Interviewer: This site on thioredoxin puts an exposed tryptophan beside an acidic side chain and an open stretch of backbone. How does a nanobody cover the greasy part while satisfying the polar groups around it?

The target sequence is: MPTVELTKDNFEETVTGSEIVLIDFWAAWCGPCRMFGPVYEKAAARHSDIVFGKVDTEAQPELAGAFQISSIPTLMAVRDRTVLYSQPGALPPQALEDLIGRIRAVDMDDVRRQAAGSRGAK

The starting nanobody is: EVQLVESGGGLVQPGGSLTLSCAASGSTSSIYLMAWYRQAPGKKRELVAGINRGGITVYMDSVKGRFTISRDNAKNSVYLQMNSLRAEDTAVYYCAAKDRGGTRMKYWGQGTLVTVSS

Predicted starting complex, target first:
């Protein structure tokens, strides 16, 4: 599947419309971001059940601000509307595949139970 | 016309810290991106860290967690806090800046030498 440009206008629909969404926060002036782009695109071709989104932080400052993005590249993984991974830095191809495997392996019933049990806590 | 002036370089022991500063002057209202590059002897100049006017940063992998770039837009200045310095960080460090658009830096400072040696 091709990657998807995410904007303030389509972000919520995308995240709620798919079980797993990865997000690459990037900018054209960022050399490491441009080097990561091909790695991300190749992974998108291998994982058609996952939405591979890209947020151009120059075009989408409000969206970048909402997620408190202070460094790029940043990779974020969202499953069932829950952020499971958010780290600055690009990943090599094998590390990206390993991350995807870990995201797929998460016990989301347990994550949802923990979230429900803690919604009233501090 | 923009001029960039670096300061803060020097000799430091491995594990030590330095702060580099760069002040921009002249026609600075168009400056959007400011960055630090470095060049070790016999090597190509490479990006160390960059920061845009909105405060979003980039770092090369070998300096992440050790170096911090910051910016004061009112003073048109950028800073590089370098901690846990290693011998391989020895280089001439250059401040660079560009306006919005394109990918190449437009203005360059003269450089400041950082030497990490016991």
């Amino acid at each position: 599947m091709p990657t998807v440009e995410l904007t303030k206008d389509n972000f919520e629909e995308t995240v709620t419309g798919s079980e797993i969404v990865l997000i690459d926060f990037w900018a054209a002036w960022c050399g490491p971001c441009r080097m990561f782009g091909p790695v991300y695109e190749k992974a998108a071709a291998r994982h058609s059940d996952i939405v591979f989104g890209k947020v151009d932080t120059e075009a989408q400052p409000e969206l970048a601000g909402a997620f408190q993005i202070s460094s790029i590249p940043t990779l974020m993984a969202v499953r069932d509307r829950t952020v499971l991974y958010s780290q600055p830095g690009a990943l090599p191809p094998q590390a990206l595949e390993d991350l995807i495997g870990r995201i797929r392996a998460v016990d989301m019933d347990d994550v949802r139970r923990q979230a429900a049990g803690s919604r009233g806590a501090k | 016309e923009v001029q960039l002036v670096e300061s803060g370089g020097g000799l430091v022991q491995p594990g030590g810290s330095l702060t580099l500063s760069c002040a921009a002057s002249g026609s600075t209202s168009s400056i959007y991106l400011m960055a630090w590059y470095r060049q070790a002897p016999g090597k190509k100049r490479e990006l160390v860290a960059g920061i845009n006017r909105g405060g979003i940063t980039v770092y090369m992998d070998s300096v992440k967690g050790r170096f911090t770039i910051s910016r004061d837009n009112a003073k048109n200045s950028v800073y590089l806090q370098m901690n846990s310095l290693r011998a391989e960080d020895t280089a001439v460090y250059y401040c660079a800046a560009k306006d919005r658009g394109g990918t190449r830096m437009k203005y360059w400072g003269q450089g400041t030498l950082v030497t990490v040696s016991s």

Designer: The structures and outcomes here all come from prediction, with nothing measured. Numbering runs sequentially along each chain and follows no antibody scheme.

At the start, CDR2 provides most of the contact. Binder Thr57 pairs its backbone with target Ser70 and Ile72, binder Ile56 rests against target Thr57 and Ile72, and binder Val58 covers target Trp29, Cys30 and Pro32. In CDR1, Tyr32 meets target Glu58 and Leu33 meets target Trp29. This design is the first template, meaning the best so far, on which each variant is built and against which it is judged.

Interviewer: What does V58L do?

Designer: It is predicted to be harmful. The binder's valine fits against target Trp29, Cys30 and Pro32, but with leucine no reliable binding arrangement emerges. Both are hydrophobic, so shape is the likely problem: leucine branches farther from the backbone.

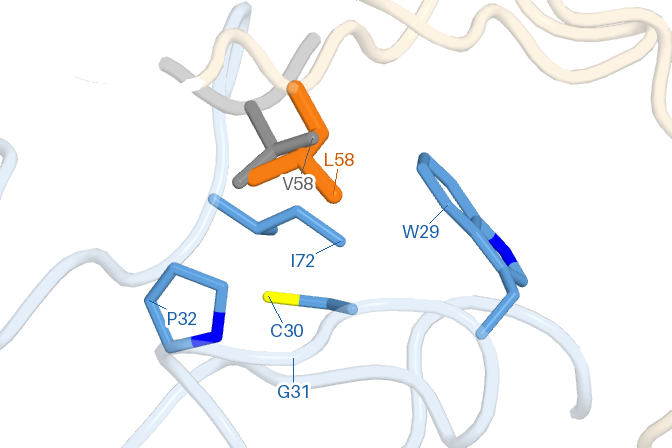
V58L, with the old side chain in gray, the new one in orange, and target Trp29, Cys30, Gly31, Pro32 and Ile72 in blue. The close-ups each come from a single predicted structure, whose polar contacts are dashed; a bond that most other predictions lack is treated as absent in the text.

Interviewer: How about G50R/Y59E, both in CDR2?

Designer: The pair is predicted to be harmful. Binder Gly50 only grazes target Trp29, as binder Tyr59 does target Pro32, and the variant cannot be placed with confidence. Charges may be unwelcome beside these nonpolar rings, though neither mutation can be blamed individually.

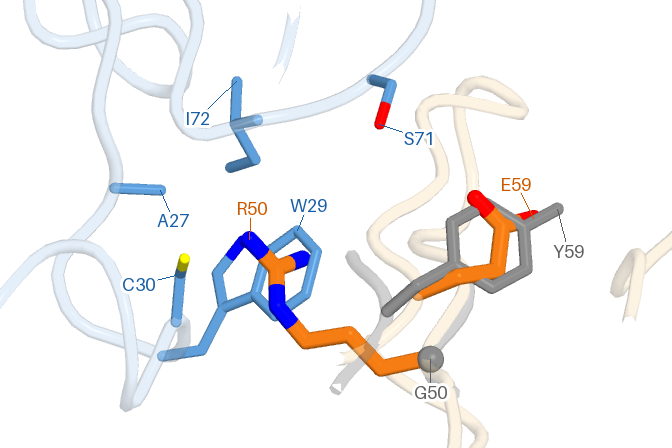
G50R/Y59E laid onto the template's pose, with target Ala27, Trp29, Cys30, Ser71 and Ile72.

Interviewer: And T57I/V58L?

Designer: This is also predicted to be harmful. The backbone pairing of binder Thr57 and the packing of binder Val58 give way to an uncertain complex. Since V58L is unfavorable alone, the result says little about the isoleucine.

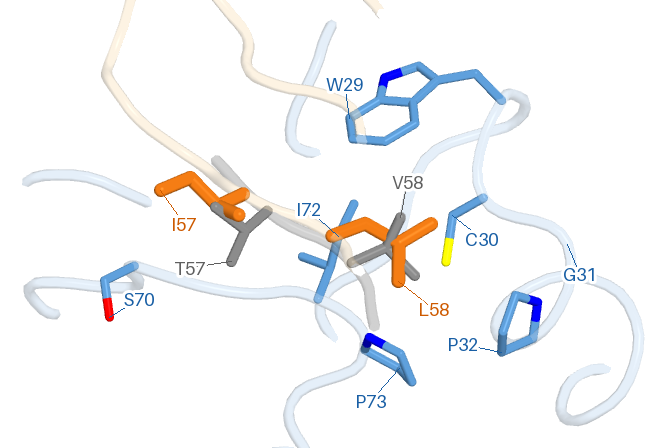
T57I/V58L with target Trp29, Cys30, Gly31, Pro32, Ser70, Ile72 and Pro73.

Interviewer: What happens with N52R/T57A?

Designer: The prediction is that it is harmful. Binder Asn52, in CDR2, brushes target Trp29 and Glu58, while binder Thr57 holds the target backbone. Arginine could in principle reach the glutamate, but no dependable structure supports that. Its bulk or the loss of threonine could be responsible.

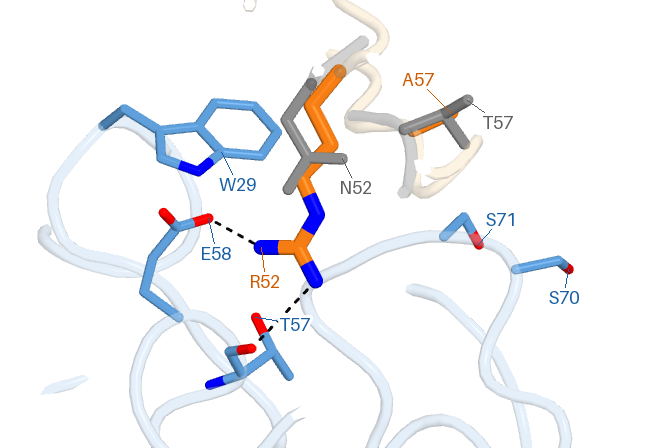
N52R/T57A with target Trp29, Thr57, Glu58, Ser70 and Ser71.

Interviewer: I56G removes a side chain altogether. How does it fare?

Designer: It is predicted to be harmful. Binder Ile56 lies against target Thr57 and Ile72, and without it the nanobody has no clear placement. Glycine probably costs nonpolar contact, and it may also loosen the neighboring backbone that pairs with the target.

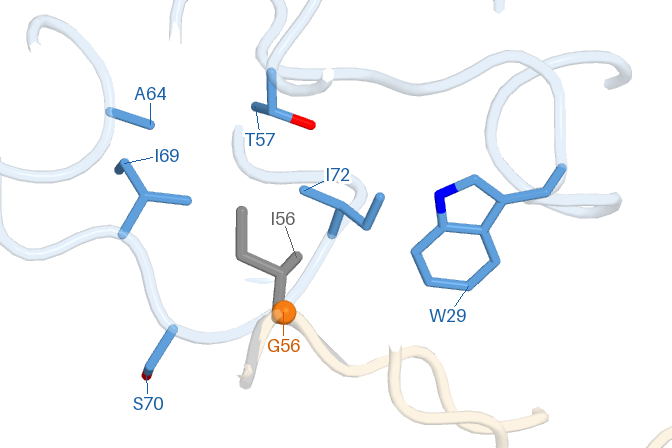
I56G laid onto the template's pose, with target Trp29, Thr57, Ala64, Ile69, Ser70 and Ile72.

Interviewer: Over in CDR3, what about R100A?

Designer: Alanine is predicted to be harmful there. Binder Arg100 makes only glancing contact with target Glu58, yet the complex becomes uncertain without it. Longer-range charge attraction or support for the loop may matter, since so faint a contact hardly explains the result.

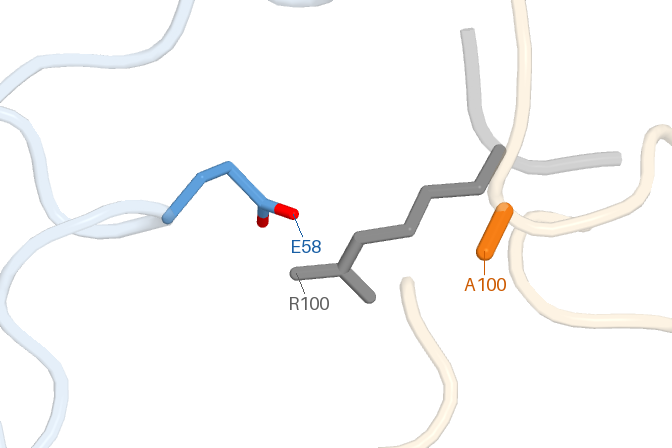
R100A with target Glu58.

Interviewer: And R100H at the same position?

Designer: That is predicted to be harmless, about level with the template, which keeps its arginine. Histidine skims target Glu58 much as arginine does. Because histidine is mostly uncharged at neutral pH, a suitably shaped polar side chain may matter more than a full positive charge.

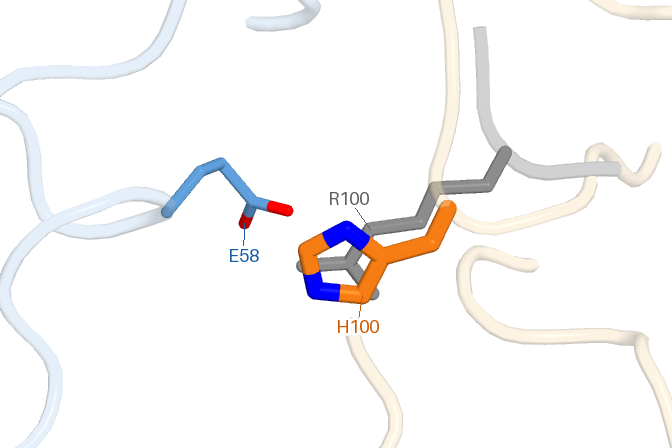
R100H with target Glu58.

Interviewer: What does G55A do in CDR2?

Designer: It is predicted to be harmful. Binder Gly55 scarcely reaches target Ser70, and the alanine variant has no trustworthy placement. The contacts do not explain this, but glycine may permit a turn that alanine strains.

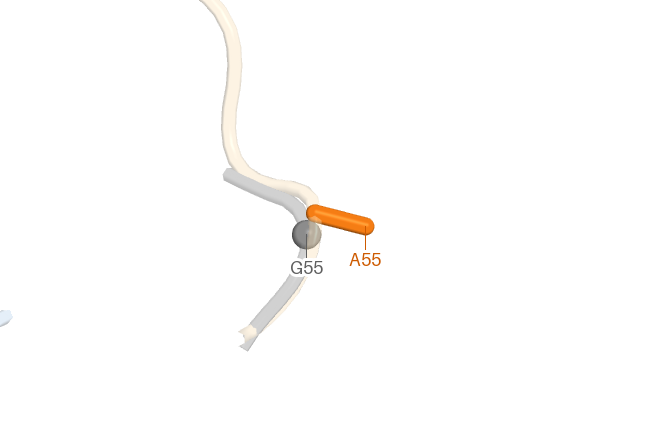
G55A, with no target residue close enough to be drawn.

Interviewer: How does I56G/V58I compare with the template?

Designer: The combination is predicted to be harmful. It alters both hydrophobic residues flanking the binder's paired backbone, and their contacts around target Ile72 and Trp29 can no longer be assigned. I56G is already unfavorable alone, and the added isoleucine does not rescue it.

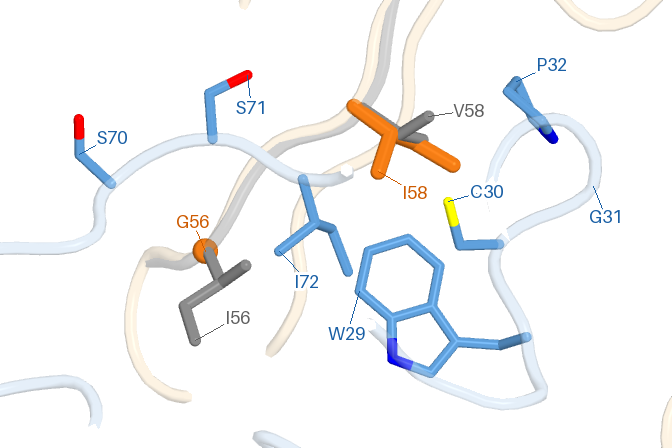
I56G/V58I laid onto the template's pose, with target Trp29, Cys30, Gly31, Pro32, Ser70, Ser71 and Ile72.

Interviewer: What about an aromatic ring, with G50Y?

Designer: The ring is predicted to be harmful. Binder Gly50 sits at the edge of target Trp29, where stacking might seem possible, but tyrosine yields no convincing complex. Together with the earlier arginine variant, this suggests there is little room here.

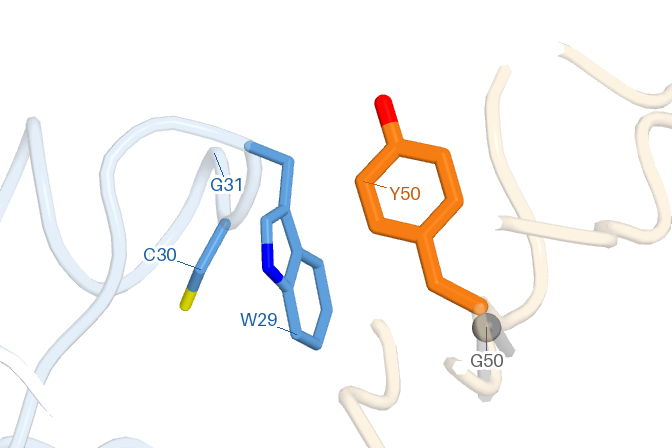
G50Y with target Trp29, Cys30 and Gly31.

Interviewer: And Y32L, in CDR1?

Designer: That mutation is predicted to be harmful. Binder Tyr32 leans on target Glu58, whereas leucine leaves the binding arrangement unresolved. A flat ring with a polar hydroxyl plausibly suits an acidic neighbor better than a purely aliphatic group does.

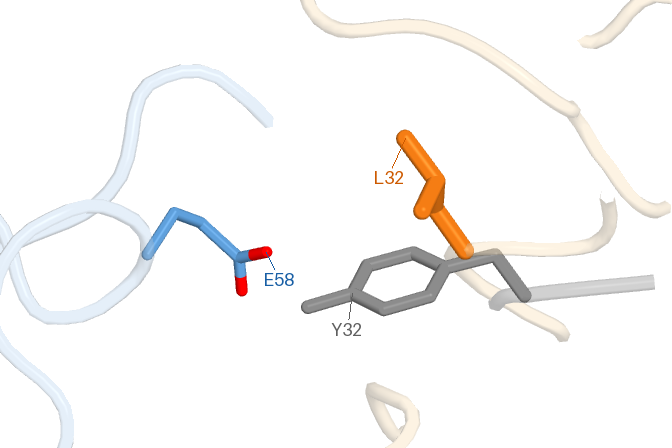
Y32L with target Glu58.

Interviewer: What does V58I do by itself?

Designer: Alone, it is predicted to be harmful. Isoleucine adds just one carbon, yet valine's fit against target Trp29, Cys30 and Pro32 is not reliably reproduced. In this template, the spot seems intolerant of larger branched side chains.

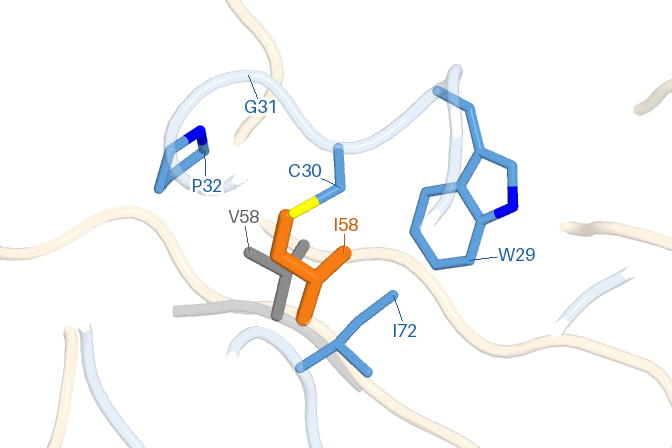
V58I with target Trp29, Cys30, Gly31, Pro32 and Ile72.

Interviewer: How about N52L/I56L?

Designer: Together they are predicted to be harmful. Binder position 52 loses its amide near target Trp29 and Glu58, while position 56 changes its branching against target Thr57 and Ile72. Lost polarity or altered shape could be the cause, and the modelled complex is too uncertain to say which.

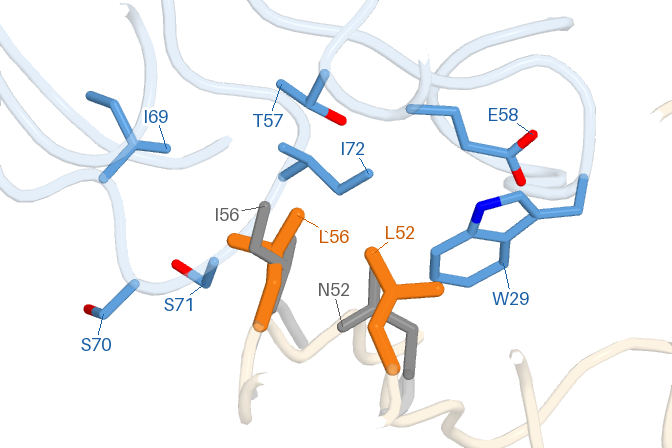
N52L/I56L with target Trp29, Thr57, Glu58, Ile69, Ser70, Ser71 and Ile72.

Interviewer: What happens with T57Q?

Designer: It is predicted to be helpful, and the variant becomes the template. Binder Gln57 keeps the backbone pairing with target Ser70 and Ile72, although threonine's additional hydrogen bond to the Ser70 backbone disappears. The local contacts therefore do not explain the gain. They do show that a pairing made by main-chain atoms can survive a change of side chain.

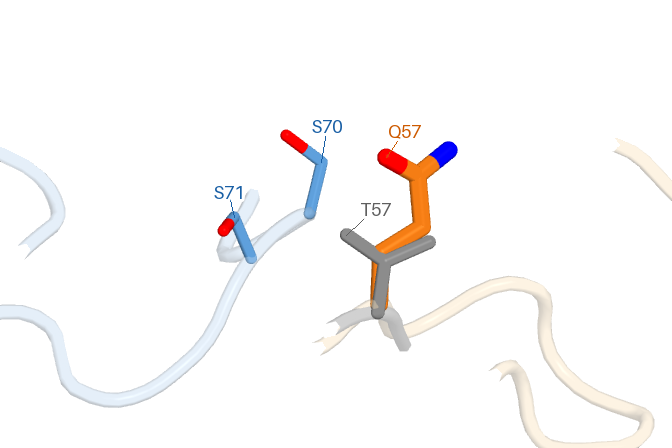
T57Q with target Ser70 and Ser71.

Interviewer: On that template, what does R100Y do?

Designer: It is predicted to be very harmful. Binder Arg100 now donates a hydrogen bond to the backbone of target Glu58, and with tyrosine no credible complex remains. The large, rigid ring may be unable to follow arginine's path, whereas the smaller histidine is tolerated in the earlier template.

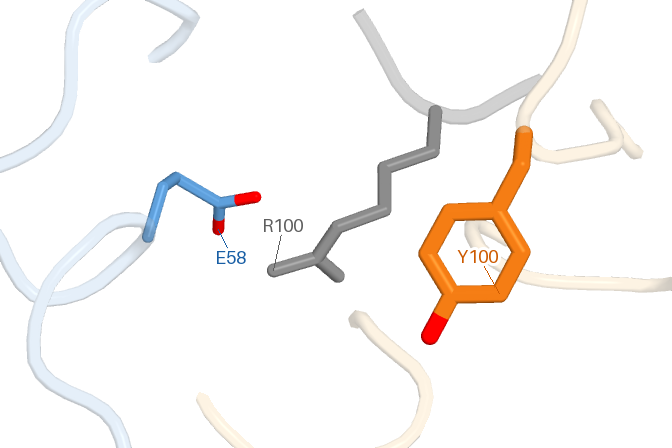
R100Y with target Glu58.

Interviewer: And L33V/V58M, spanning CDR1 and CDR2?

Designer: This pair is predicted to be very helpful, so both mutations join Gln57 in the template. Binder Val33 still contacts target Trp29. Binder Met58 covers target Trp29, Cys30 and Pro32, though without the contact to target Ile72 that valine has in the preceding template.

Elsewhere, binder Lys98 in CDR3 comes to lie against target Trp29 and forms a salt bridge with target Glu58, and binder Ile56 regains contact with target Thr57. Binder Tyr32 and Asn52 lose the hydrogen bonds they make to that glutamate in the preceding template.

Unbranched, flexible methionine may fit where leucine and isoleucine do not, and a smaller residue at binder position 33 may free space around the tryptophan. Neither mutation appears alone, so the credit belongs to the pair.

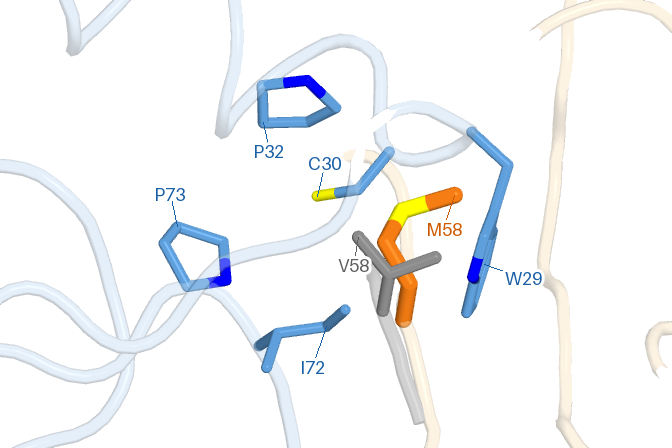
V58M with target Trp29, Cys30, Pro32, Ile72 and Pro73.

Interviewer: What about N52Q?

Designer: Glutamine is predicted to be very helpful, and it is carried forward. Binder Asn52 has no consistent target contact in the template, whereas Gln52 hydrogen-bonds to target Trp29 and Thr57 and also lies against the tryptophan. The extra methylene probably brings the same amide within reach of those partners. In addition, binder Ile56 gains contact with target Ile69, and binder Met105 with target Trp29.

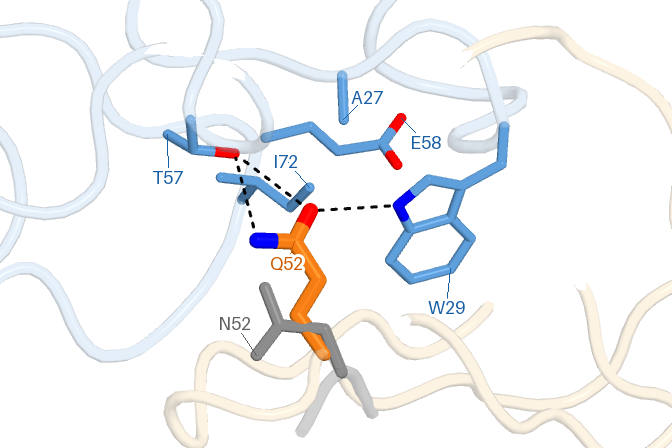
N52Q with target Ala27, Trp29, Thr57, Glu58 and Ile72.

Interviewer: Which design comes out best overall?

Designer: The one carrying L33V/N52Q/T57Q/V58M. It is predicted to be far better than the start, and its interface is modelled with confidence.

Its sequence is: EVQLVESGGGLVQPGGSLTLSCAASGSTSSIYVMAWYRQAPGKKRELVAGIQRGGIQMYMDSVKGRFTISRDNAKNSVYLQMNSLRAEDTAVYYCAAKDRGGTRMKYWGQGTLVTVSS

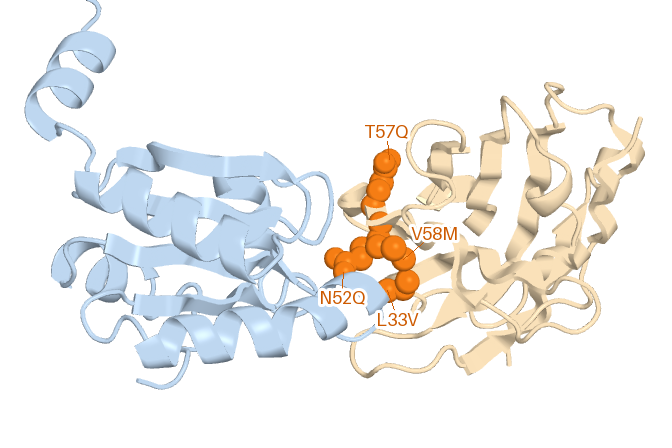
The whole final complex, with the target in pale blue, the binder in pale orange and the side chains that differ from the start as orange spheres.

Interviewer: So what does this target want from a binder?

Designer: The predictions favor surrounding target Trp29 with compact or flexible side chains, here binder Val33, Gln52, Met58, Lys98 and Met105. Binder position 52 does best with an amide long enough to form hydrogen bonds, and methionine at 58 is favored in company with valine at 33.

They also favor a CDR2 backbone paired with target Ser70 and Ile72, with glutamine at binder position 57 and hydrophobic residues on either side. In the final model, binder Ile56 and Met58 both reach target Ile72. Nearby, binder framework residue Met60 covers target Pro32, and binder Thr103 meets target Arg34.

Target Glu58 is best served by a positive charge and polar neighbors. Binder Lys98 supplies the salt bridge, binder Arg100 bonds to the glutamate's backbone, binder Gly101 adds a hydrogen bond from its own backbone, and binder Tyr32 lies alongside.

On the binder, the predictions argue against bulk at Gly50, alanine at Gly55, stripping the side chain from Ile56, leucine at 32, leucine or isoleucine at 58, and alanine or tyrosine at 100. Arginine and leucine at 52 are doubtful too, though they appear only alongside other mutations. Around the tryptophan, reach and shape seem to count for more than simply adding hydrophobic bulk.